The target is a surface antigen domain-containing protein from Pseudomonadota.

Target sequence: MAIAIGGLFGAIAGNQIGQQLDEADRAMAGHSLQQSLETSPVGTASGWTNPDSGNSGQTVPTRTFATSNGTPCREFTTTVNVGGQSQEAYGTACRQADGSWKITN

Starting binder sequence: SDEDDEDLDRMMFWLMEADAENPDEKASIQKQFAYLGNEGNRDAAYELLEESDTPEEFFEKFKELLQ

Co-folded model of the target and the binder:
């Protein structure tokens, strides 16, 4: 797990949803979030599935904008299926100079 | 409107692609992102999008607009 991905995933992992995910889930979720924010149009879900844990999730970007200083940002919702239950969270992330997305909630 | 939201999203994706493909143009691309971040600029940007068939064409025209 890259440091930039870990930073984004760390913010999610510090909440109730993240505490129910195992290490492999978190790696998949972090990678999927990065890919979704970089490539998914607003309204298009993309996600991950961990067959070993049975857990899964998806991210839907909900708004794309730029700051007046020229930083691209996206609002999104994330749904996680853990232990037979679905949980939803939302966030905002901004694109760093190295191409990674950092949650700025 | 929904059409304007889709157009902004498309322009943002095209600029993100240009940013990844043109590391020597970061200052220009940052100005283009900043231009889109100001609501008063959106009509001009939408017209530029309508005139462009490819991301490369959009990026080059946008660069000319801002020098």
């Amino acid at each position: 797990m890259a440091i930039a991905i870990g930073g984004l995933f760390g913010a999610i992992a510090g909440n109730q949803i993240g505490q129910q995910l195992d290490e492999a889930d978190r790696a998949m979720a972090g990678h999927s979030l990065q890919q979704s924010l970089e490539t998914s149009p607003v309204g298009t879900a993309s996600g991950w599935t961990n067959p070993d844990s049975g857990n899964s999730g998806q991210t839907v970007p909900t708004r794309t904008f730029a700051t007046s200083n020229g930083t691209p940002c996206r609002e999104f919702t994330t749904t996680v299926n853990v232990g037979g239950q679905s949980q939803e969270a939302y966030g905002t992330a901004c694109r760093q100079a190295d191409g990674s997305w950092k949650i700025t909630n | 409107s929904d059409e304007d939201d889709e157009d902004l999203d498309r322009m943002m994706f095209w600029l993100m692609e240009a940013d990844a493909e043109n590391p020597d143009e970061k200052a220009s691309i940052q100005k283009q992102f900043a231009y889109l971040g100001n609501e008063g600029n959106r009509d001009a940007a939408y017209e530029l999008l309508e005139e462009s068939d490819t991301p490369e064409e959009f990026f080059e025209k946008f660069k000319e607009l801002l020098q």

All structures and binding effects described here are predictions from modelled interfaces, and none is an experimental measurement.

The M12F mutant is predicted to underperform the starting design. Met12, in the binder's first helix, rests on the target's Thr64, Ala66 and Pro72. Phenylalanine keeps Thr64 and Ala66 and reaches Phe65 but loses Pro72. A rigid ring may suit this surface less well than an aliphatic chain.

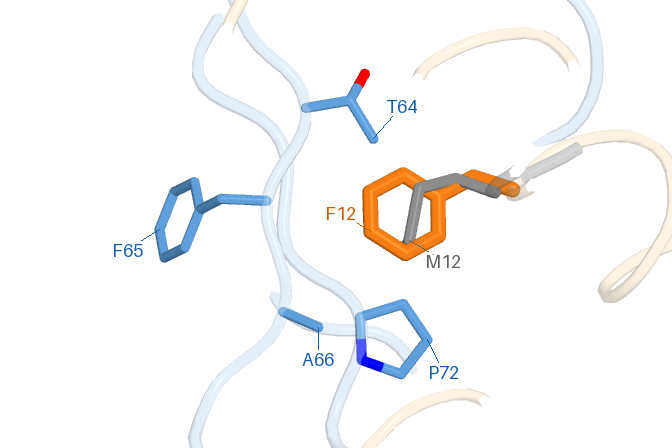
M12F beside target Thr64, Phe65, Ala66 and Pro72, with the old side chain gray, the new one orange and target residues blue. Throughout, dashed lines are the polar contacts of just the one model drawn; a bond that most other predictions lack is treated as absent in the text.

Upon N38Q, the complex is predicted to form less readily than with the starting design. Asn38 lies in a binder loop and has no lasting contact with the target, while the longer glutamine only grazes the target's Ser68. The contacts do not explain the loss.

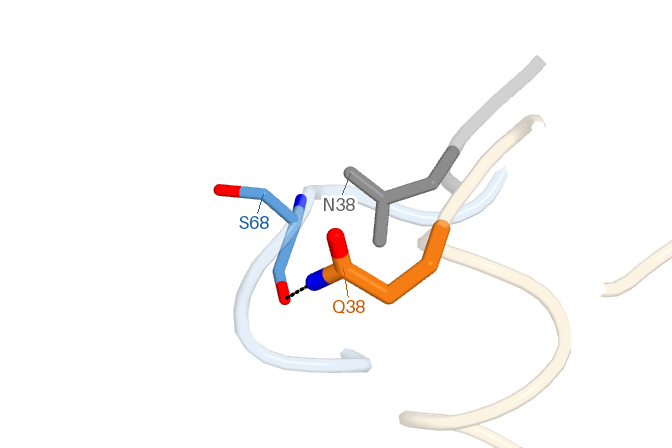
N38Q near target Ser68.

If D9A and F33L are made together, the starting binder is expected to bind much worse. No reliable pose emerges. In the first helix, Asp9 sits against the target's Val42, hydrogen-bonds to Thr64 and forms a salt bridge with Arg74. In the second, Phe33 covers the target's Gly70 and Pro72. Alanine can make neither polar interaction, a plausible cause, although the two substitutions are not separated here.

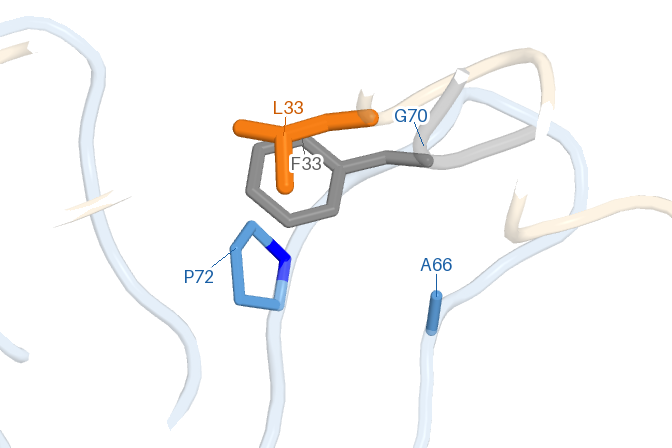
F33L with target Ala66, Gly70 and Pro72.

Combining D9E with D19N greatly hurts predicted binding relative to the starting design. The mutant cannot be placed on the target with confidence. Glutamate keeps the charge at binder position 9 but extends it by a methylene group, while asparagine removes the charge that pairs Asp19, further along the first helix, with the target's Arg95. Either change could disrupt a salt bridge.

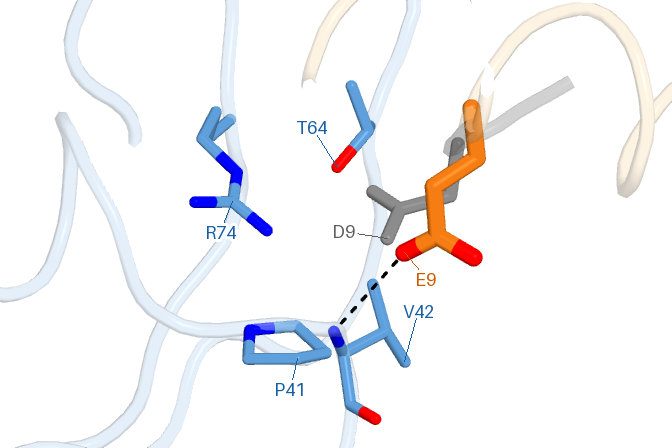
D9E with target Pro41, Val42, Thr64 and Arg74.

The mutant carrying D9E and K26V falls far below the starting design in predicted binding. Its placement is again uncertain. Lys26, in the binder's second helix, only brushes the target's Ala97. Since D9E is common to this mutant and the previous one, the site by the target's Thr64 and Arg74 may need the shorter reach of aspartate.

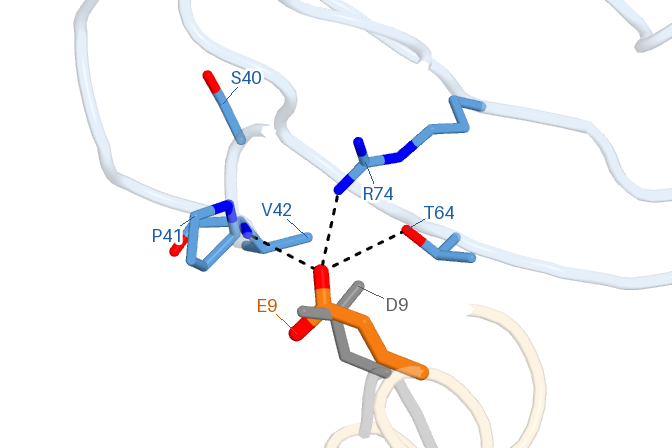
D9E with target Ser40, Pro41, Val42, Thr64 and Arg74.

With D19E, the modelled complex forms less readily than the starting one. Both aspartate and glutamate make the salt bridge to the target's Arg95, so no lost contact accounts for this. The longer, more flexible side chain may cost more to hold in place.

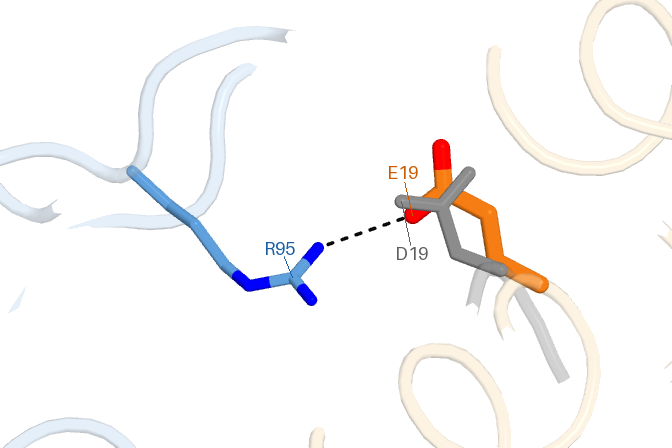
D19E with target Arg95.

If M12I and F33L are made, the binder is predicted to bind better than the starting design, and this mutant becomes the best design so far. Ile12 lies on the target's Thr64, Phe65 and Ala66, trading Pro72 for Phe65, and Leu33 retains Gly70 and Pro72. The binder's Met16 gains Pro72 and gives up Arg95, while its Asp9 now also packs against Thr64. Compact aliphatic side chains may let the helices settle more closely, but neither substitution can be credited alone. The tolerance of Leu33 here also points to D9A as the likely cause of the earlier loss.

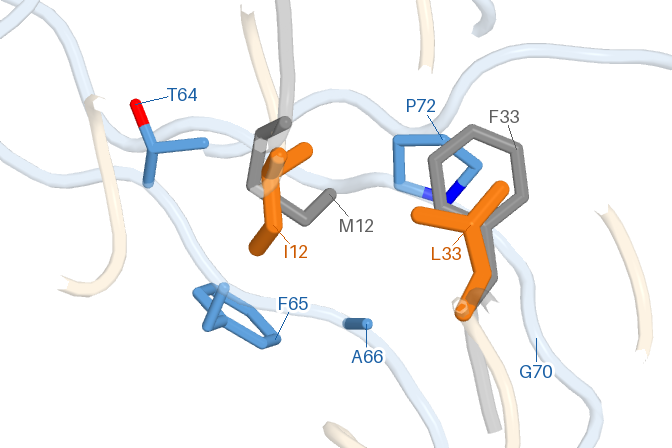
M12I and F33L with target Thr64, Phe65, Ala66, Gly70 and Pro72.

Pairing D9S with Q30E hurts predicted binding compared with the best design so far. Ser9 hydrogen-bonds to the backbone of the target's Thr64 but loses Val42 and the Arg74 salt bridge. Gln30, in the binder's second helix, hydrogen-bonds to the target backbone at Asn69 and Gly70, whereas Glu30 holds no stable contact, perhaps because a carboxylate cannot donate a hydrogen bond. Both losses may contribute.

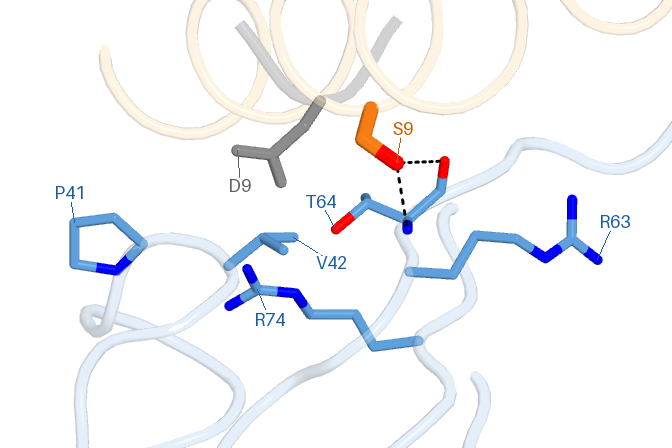
D9S with target Pro41, Val42, Arg63, Thr64 and Arg74.

The mutant with G37Y and R42L is predicted to underperform the best design so far by a wide margin. It yields no dependable binding mode. Gly37, in the binder's second helix, skims the target's Ala66, Thr67 and Ser68, and Arg42, in the third, just reaches Ala66. Tyrosine may be too large for the space above the glycine, although an effect of R42L cannot be excluded.

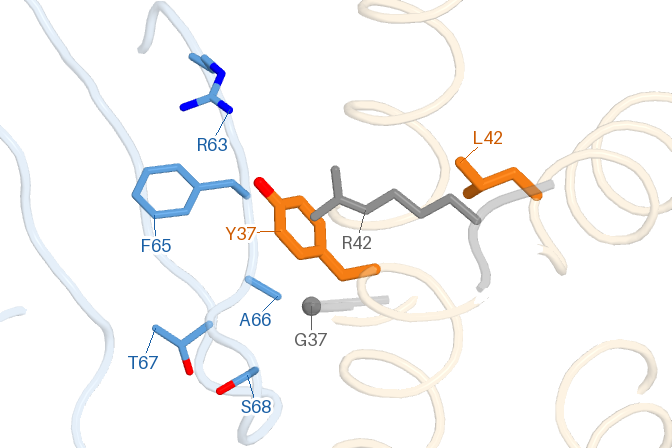
G37Y and R42L with target Arg63, Phe65, Ala66, Thr67 and Ser68.

Upon L33A, the complex is expected to form much less readily than with the best design so far. Alanine still touches the target's Gly70 but no longer reaches Pro72, and the binder's Asp9 loses its salt bridge to Arg74. Nonpolar bulk over the proline ring therefore seems to support the wider interface.

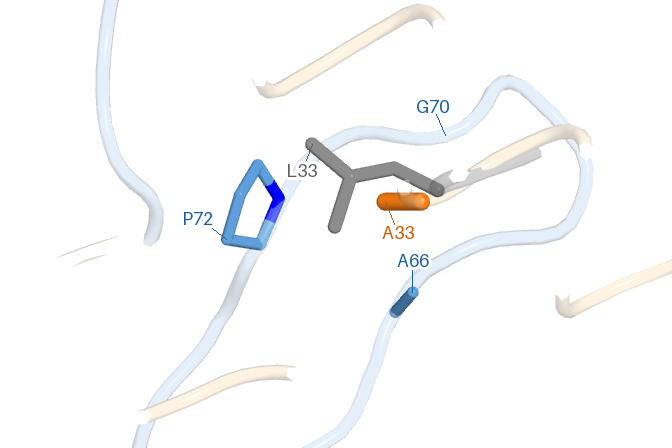
L33A with target Ala66, Gly70 and Pro72.

If M16K and L33E are introduced into the best design so far, predicted binding becomes much worse. No trustworthy pose is found. Met16, in the binder's first helix, lies against the target's Pro72 and Trp101, and Leu33 covers Gly70 and Pro72. Both substitutions bring charge to a largely nonpolar patch, where shedding water is probably costly.

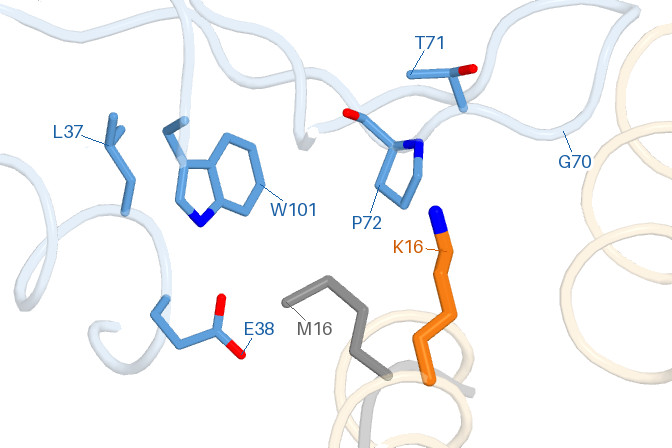
M16K, with the mutant laid onto the earlier design's pose, beside target Leu37, Glu38, Gly70, Thr71, Pro72 and Trp101.

The L33I substitution hurts computed binding relative to the best design so far. Isoleucine contacts the same target residues as leucine, Gly70 and Pro72, so the contacts give no clear reason. Branching closer to the backbone may fit this particular spot less well.

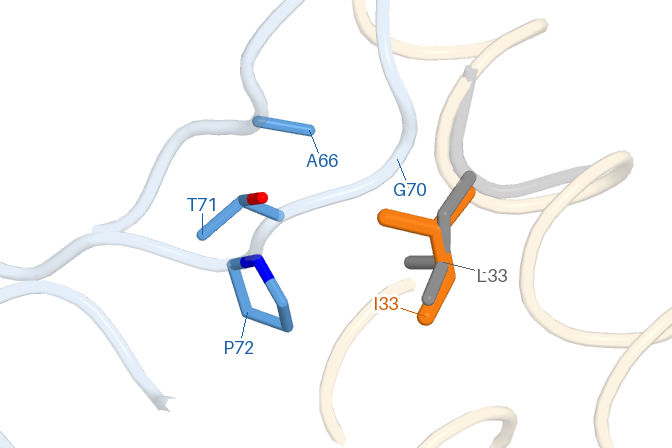
L33I with target Ala66, Gly70, Thr71 and Pro72.

The A20R mutant is predicted to outperform the best design so far and takes its place. Ala20, in the binder's first helix, makes no persistent contact. Arginine reaches Glu38 on a target helix, lying against it, forming a salt bridge and hydrogen-bonding to its backbone. The gain probably comes from engaging this acidic residue with a long, positively charged side chain.

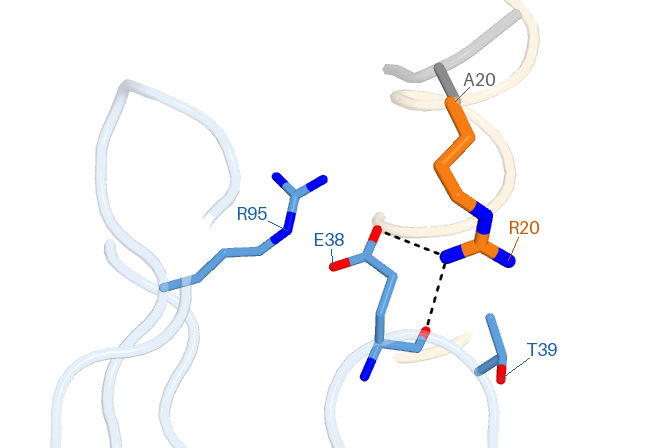
A20R with target Glu38, Thr39 and Arg95.

Upon L8E and L33E, the modelled complex forms far less readily than with the best design so far. The binder shifts on the target. Glu8, in the first helix, keeps leucine's contact with the target's Phe65 and hydrogen-bonds to the Ala66 backbone, while Glu33 lies on Gly70, Thr71 and Pro72. The binder's Asp5 gains a salt bridge to the target's Arg63, and its Phe13 meets Arg74. However, its Asp9 loses the Arg74 salt bridge and its Gln30 loses the bond to the Asn69 backbone. The new contacts apparently cannot offset these losses and the placement of charge against nonpolar surfaces.

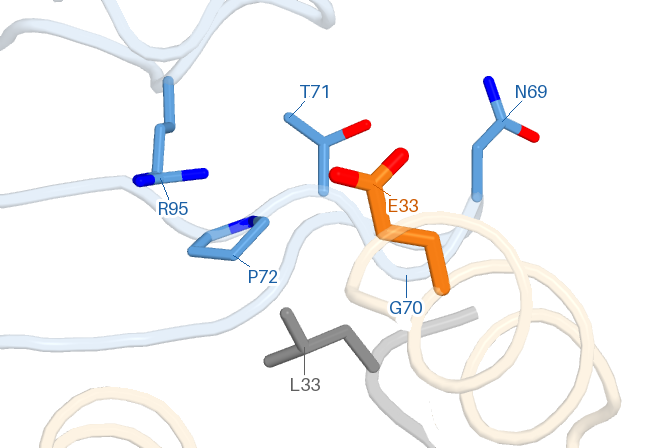
L33E, with the old binder laid onto the new pose, beside target Asn69, Gly70, Thr71, Pro72 and Arg95.

If D19S and A34K are made, the binder is expected to bind worse than the best design so far. Serine gives up the salt bridge to the target's Arg95 and makes no regular contact in its place. Lys34, in the binder's second helix, rests on the target's Asn69 as alanine does. The missing charge pair is the likelier cause, though it is not tested alone.

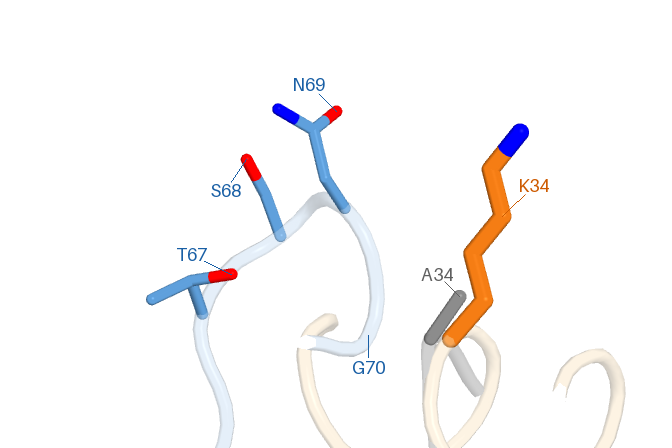
A34K with target Thr67, Ser68, Asn69 and Gly70.

The I12R substitution severely hurts predicted binding compared with the best design so far. The mutant has no well-defined position on the target. In the current complex, Ile12 sits on the target's Thr64, Phe65, Ala66 and Pro72. This uncharged surface offers arginine no acidic partner and, judging also from M12F, appears to prefer a medium-sized aliphatic group.

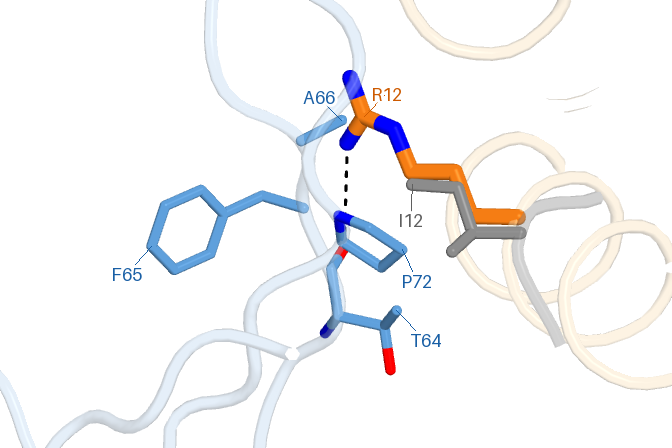
I12R with target Thr64, Phe65, Ala66 and Pro72.

The mutant combining F13L and G37A is predicted to outperform the best design so far, and both substitutions are carried forward. Leu13, in the binder's first helix, covers the target's Thr39, Ser40 and Pro41, as phenylalanine does. Ala37 packs against the target's Thr67, which glycine only skims, and the binder's Asp9 gains a hydrogen bond to the Val42 backbone. Leucine may allow a closer approach to this loop, and alanine may fill a small gap while stabilizing its helix, but their shares are unresolved.

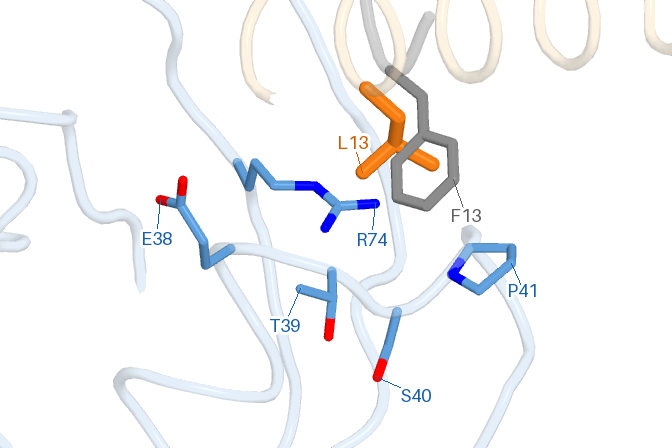
F13L with target Glu38, Thr39, Ser40, Pro41 and Arg74.

Upon D2K and Y46F, the complex is predicted to form about as readily as with the best design so far, and neither substitution is kept. Binder positions 2 and 46, in the first and third helices, have no sustained target contact before or after. This probably explains why reversing a charge and removing a hydroxyl group matter so little.

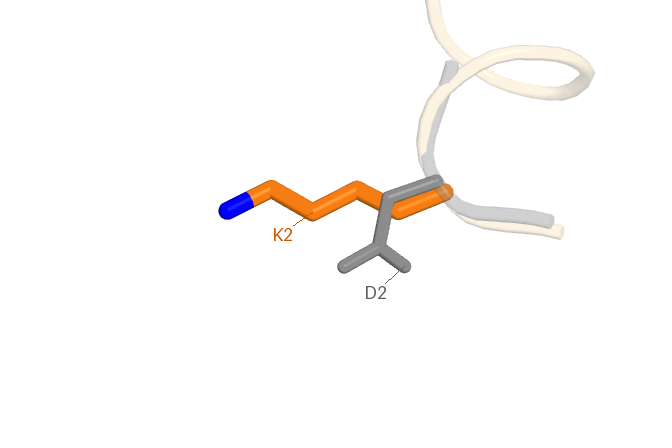
D2K, with no target residue close enough to be drawn.

If D9M and D19Q are made, the binder is expected to bind much worse than the best design so far. No convincing pose is obtained. Methionine cannot reproduce the hydrogen bonds from Asp9 to the target's Val42 and Thr64 or its salt bridge with Arg74, and glutamine lacks the charge that pairs Asp19 with Arg95. Removing both acidic anchors probably explains the size of the loss.

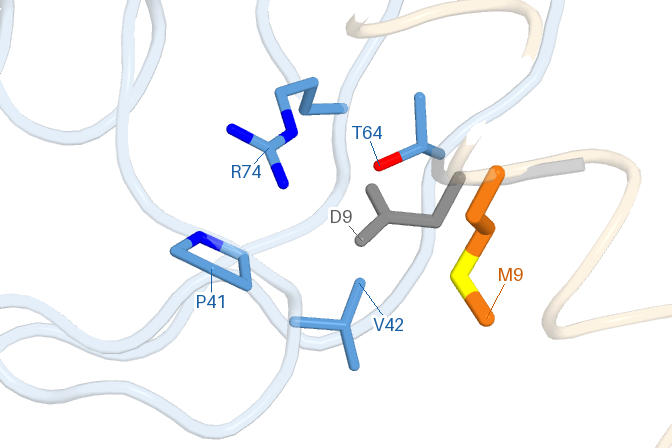
D9M with target Pro41, Val42, Thr64 and Arg74.

The best design overall carries M12I, F13L, A20R, F33L and G37A. It is predicted to bind far better than the starting design, and its interface is modelled with confidence.

Final binder sequence: SDEDDEDLDRMILWLMEADRENPDEKASIQKQLAYLANEGNRDAAYELLEESDTPEEFFEKFKELLQ

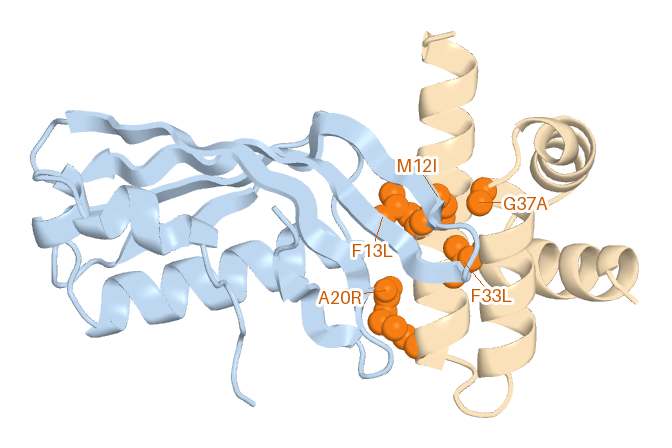
The whole final complex, with the target pale blue, the binder pale orange and the side chains that differ from the start shown as orange spheres.

The predictions favor a binder whose first two helices present aliphatic side chains flanked by well-placed charges. Aspartate is preferred at binder position 9, where it engages the target's Val42, Thr64 and Arg74, and at position 19, opposite Arg95. Every mutant altering either aspartate fares worse, although only D19E is tested alone. Arginine at binder position 20 adds a salt bridge to the target's Glu38 and is favored despite lying near the like-charged Arg95.

For packing, the predictions favor the binder's Ile12 on target residues Thr64 to Ala66, Leu13 on Thr39 to Pro41, and Leu33 on Gly70 and Pro72. The binder's Met16 is retained against the target's Glu38, Pro72, Arg95 and Trp101. Along the second helix, Gln30 supplies an amide for the target's Asn69 backbone, and the small Ala37 fits against Thr67.

The predictions disfavor lengthening or neutralizing the two aspartates, placing phenylalanine or arginine at binder position 12, and replacing Leu33 with alanine or isoleucine. On the weaker evidence of paired substitutions, they also argue against charge at binder positions 8, 16, 30 and 33, and against a bulky ring at position 37.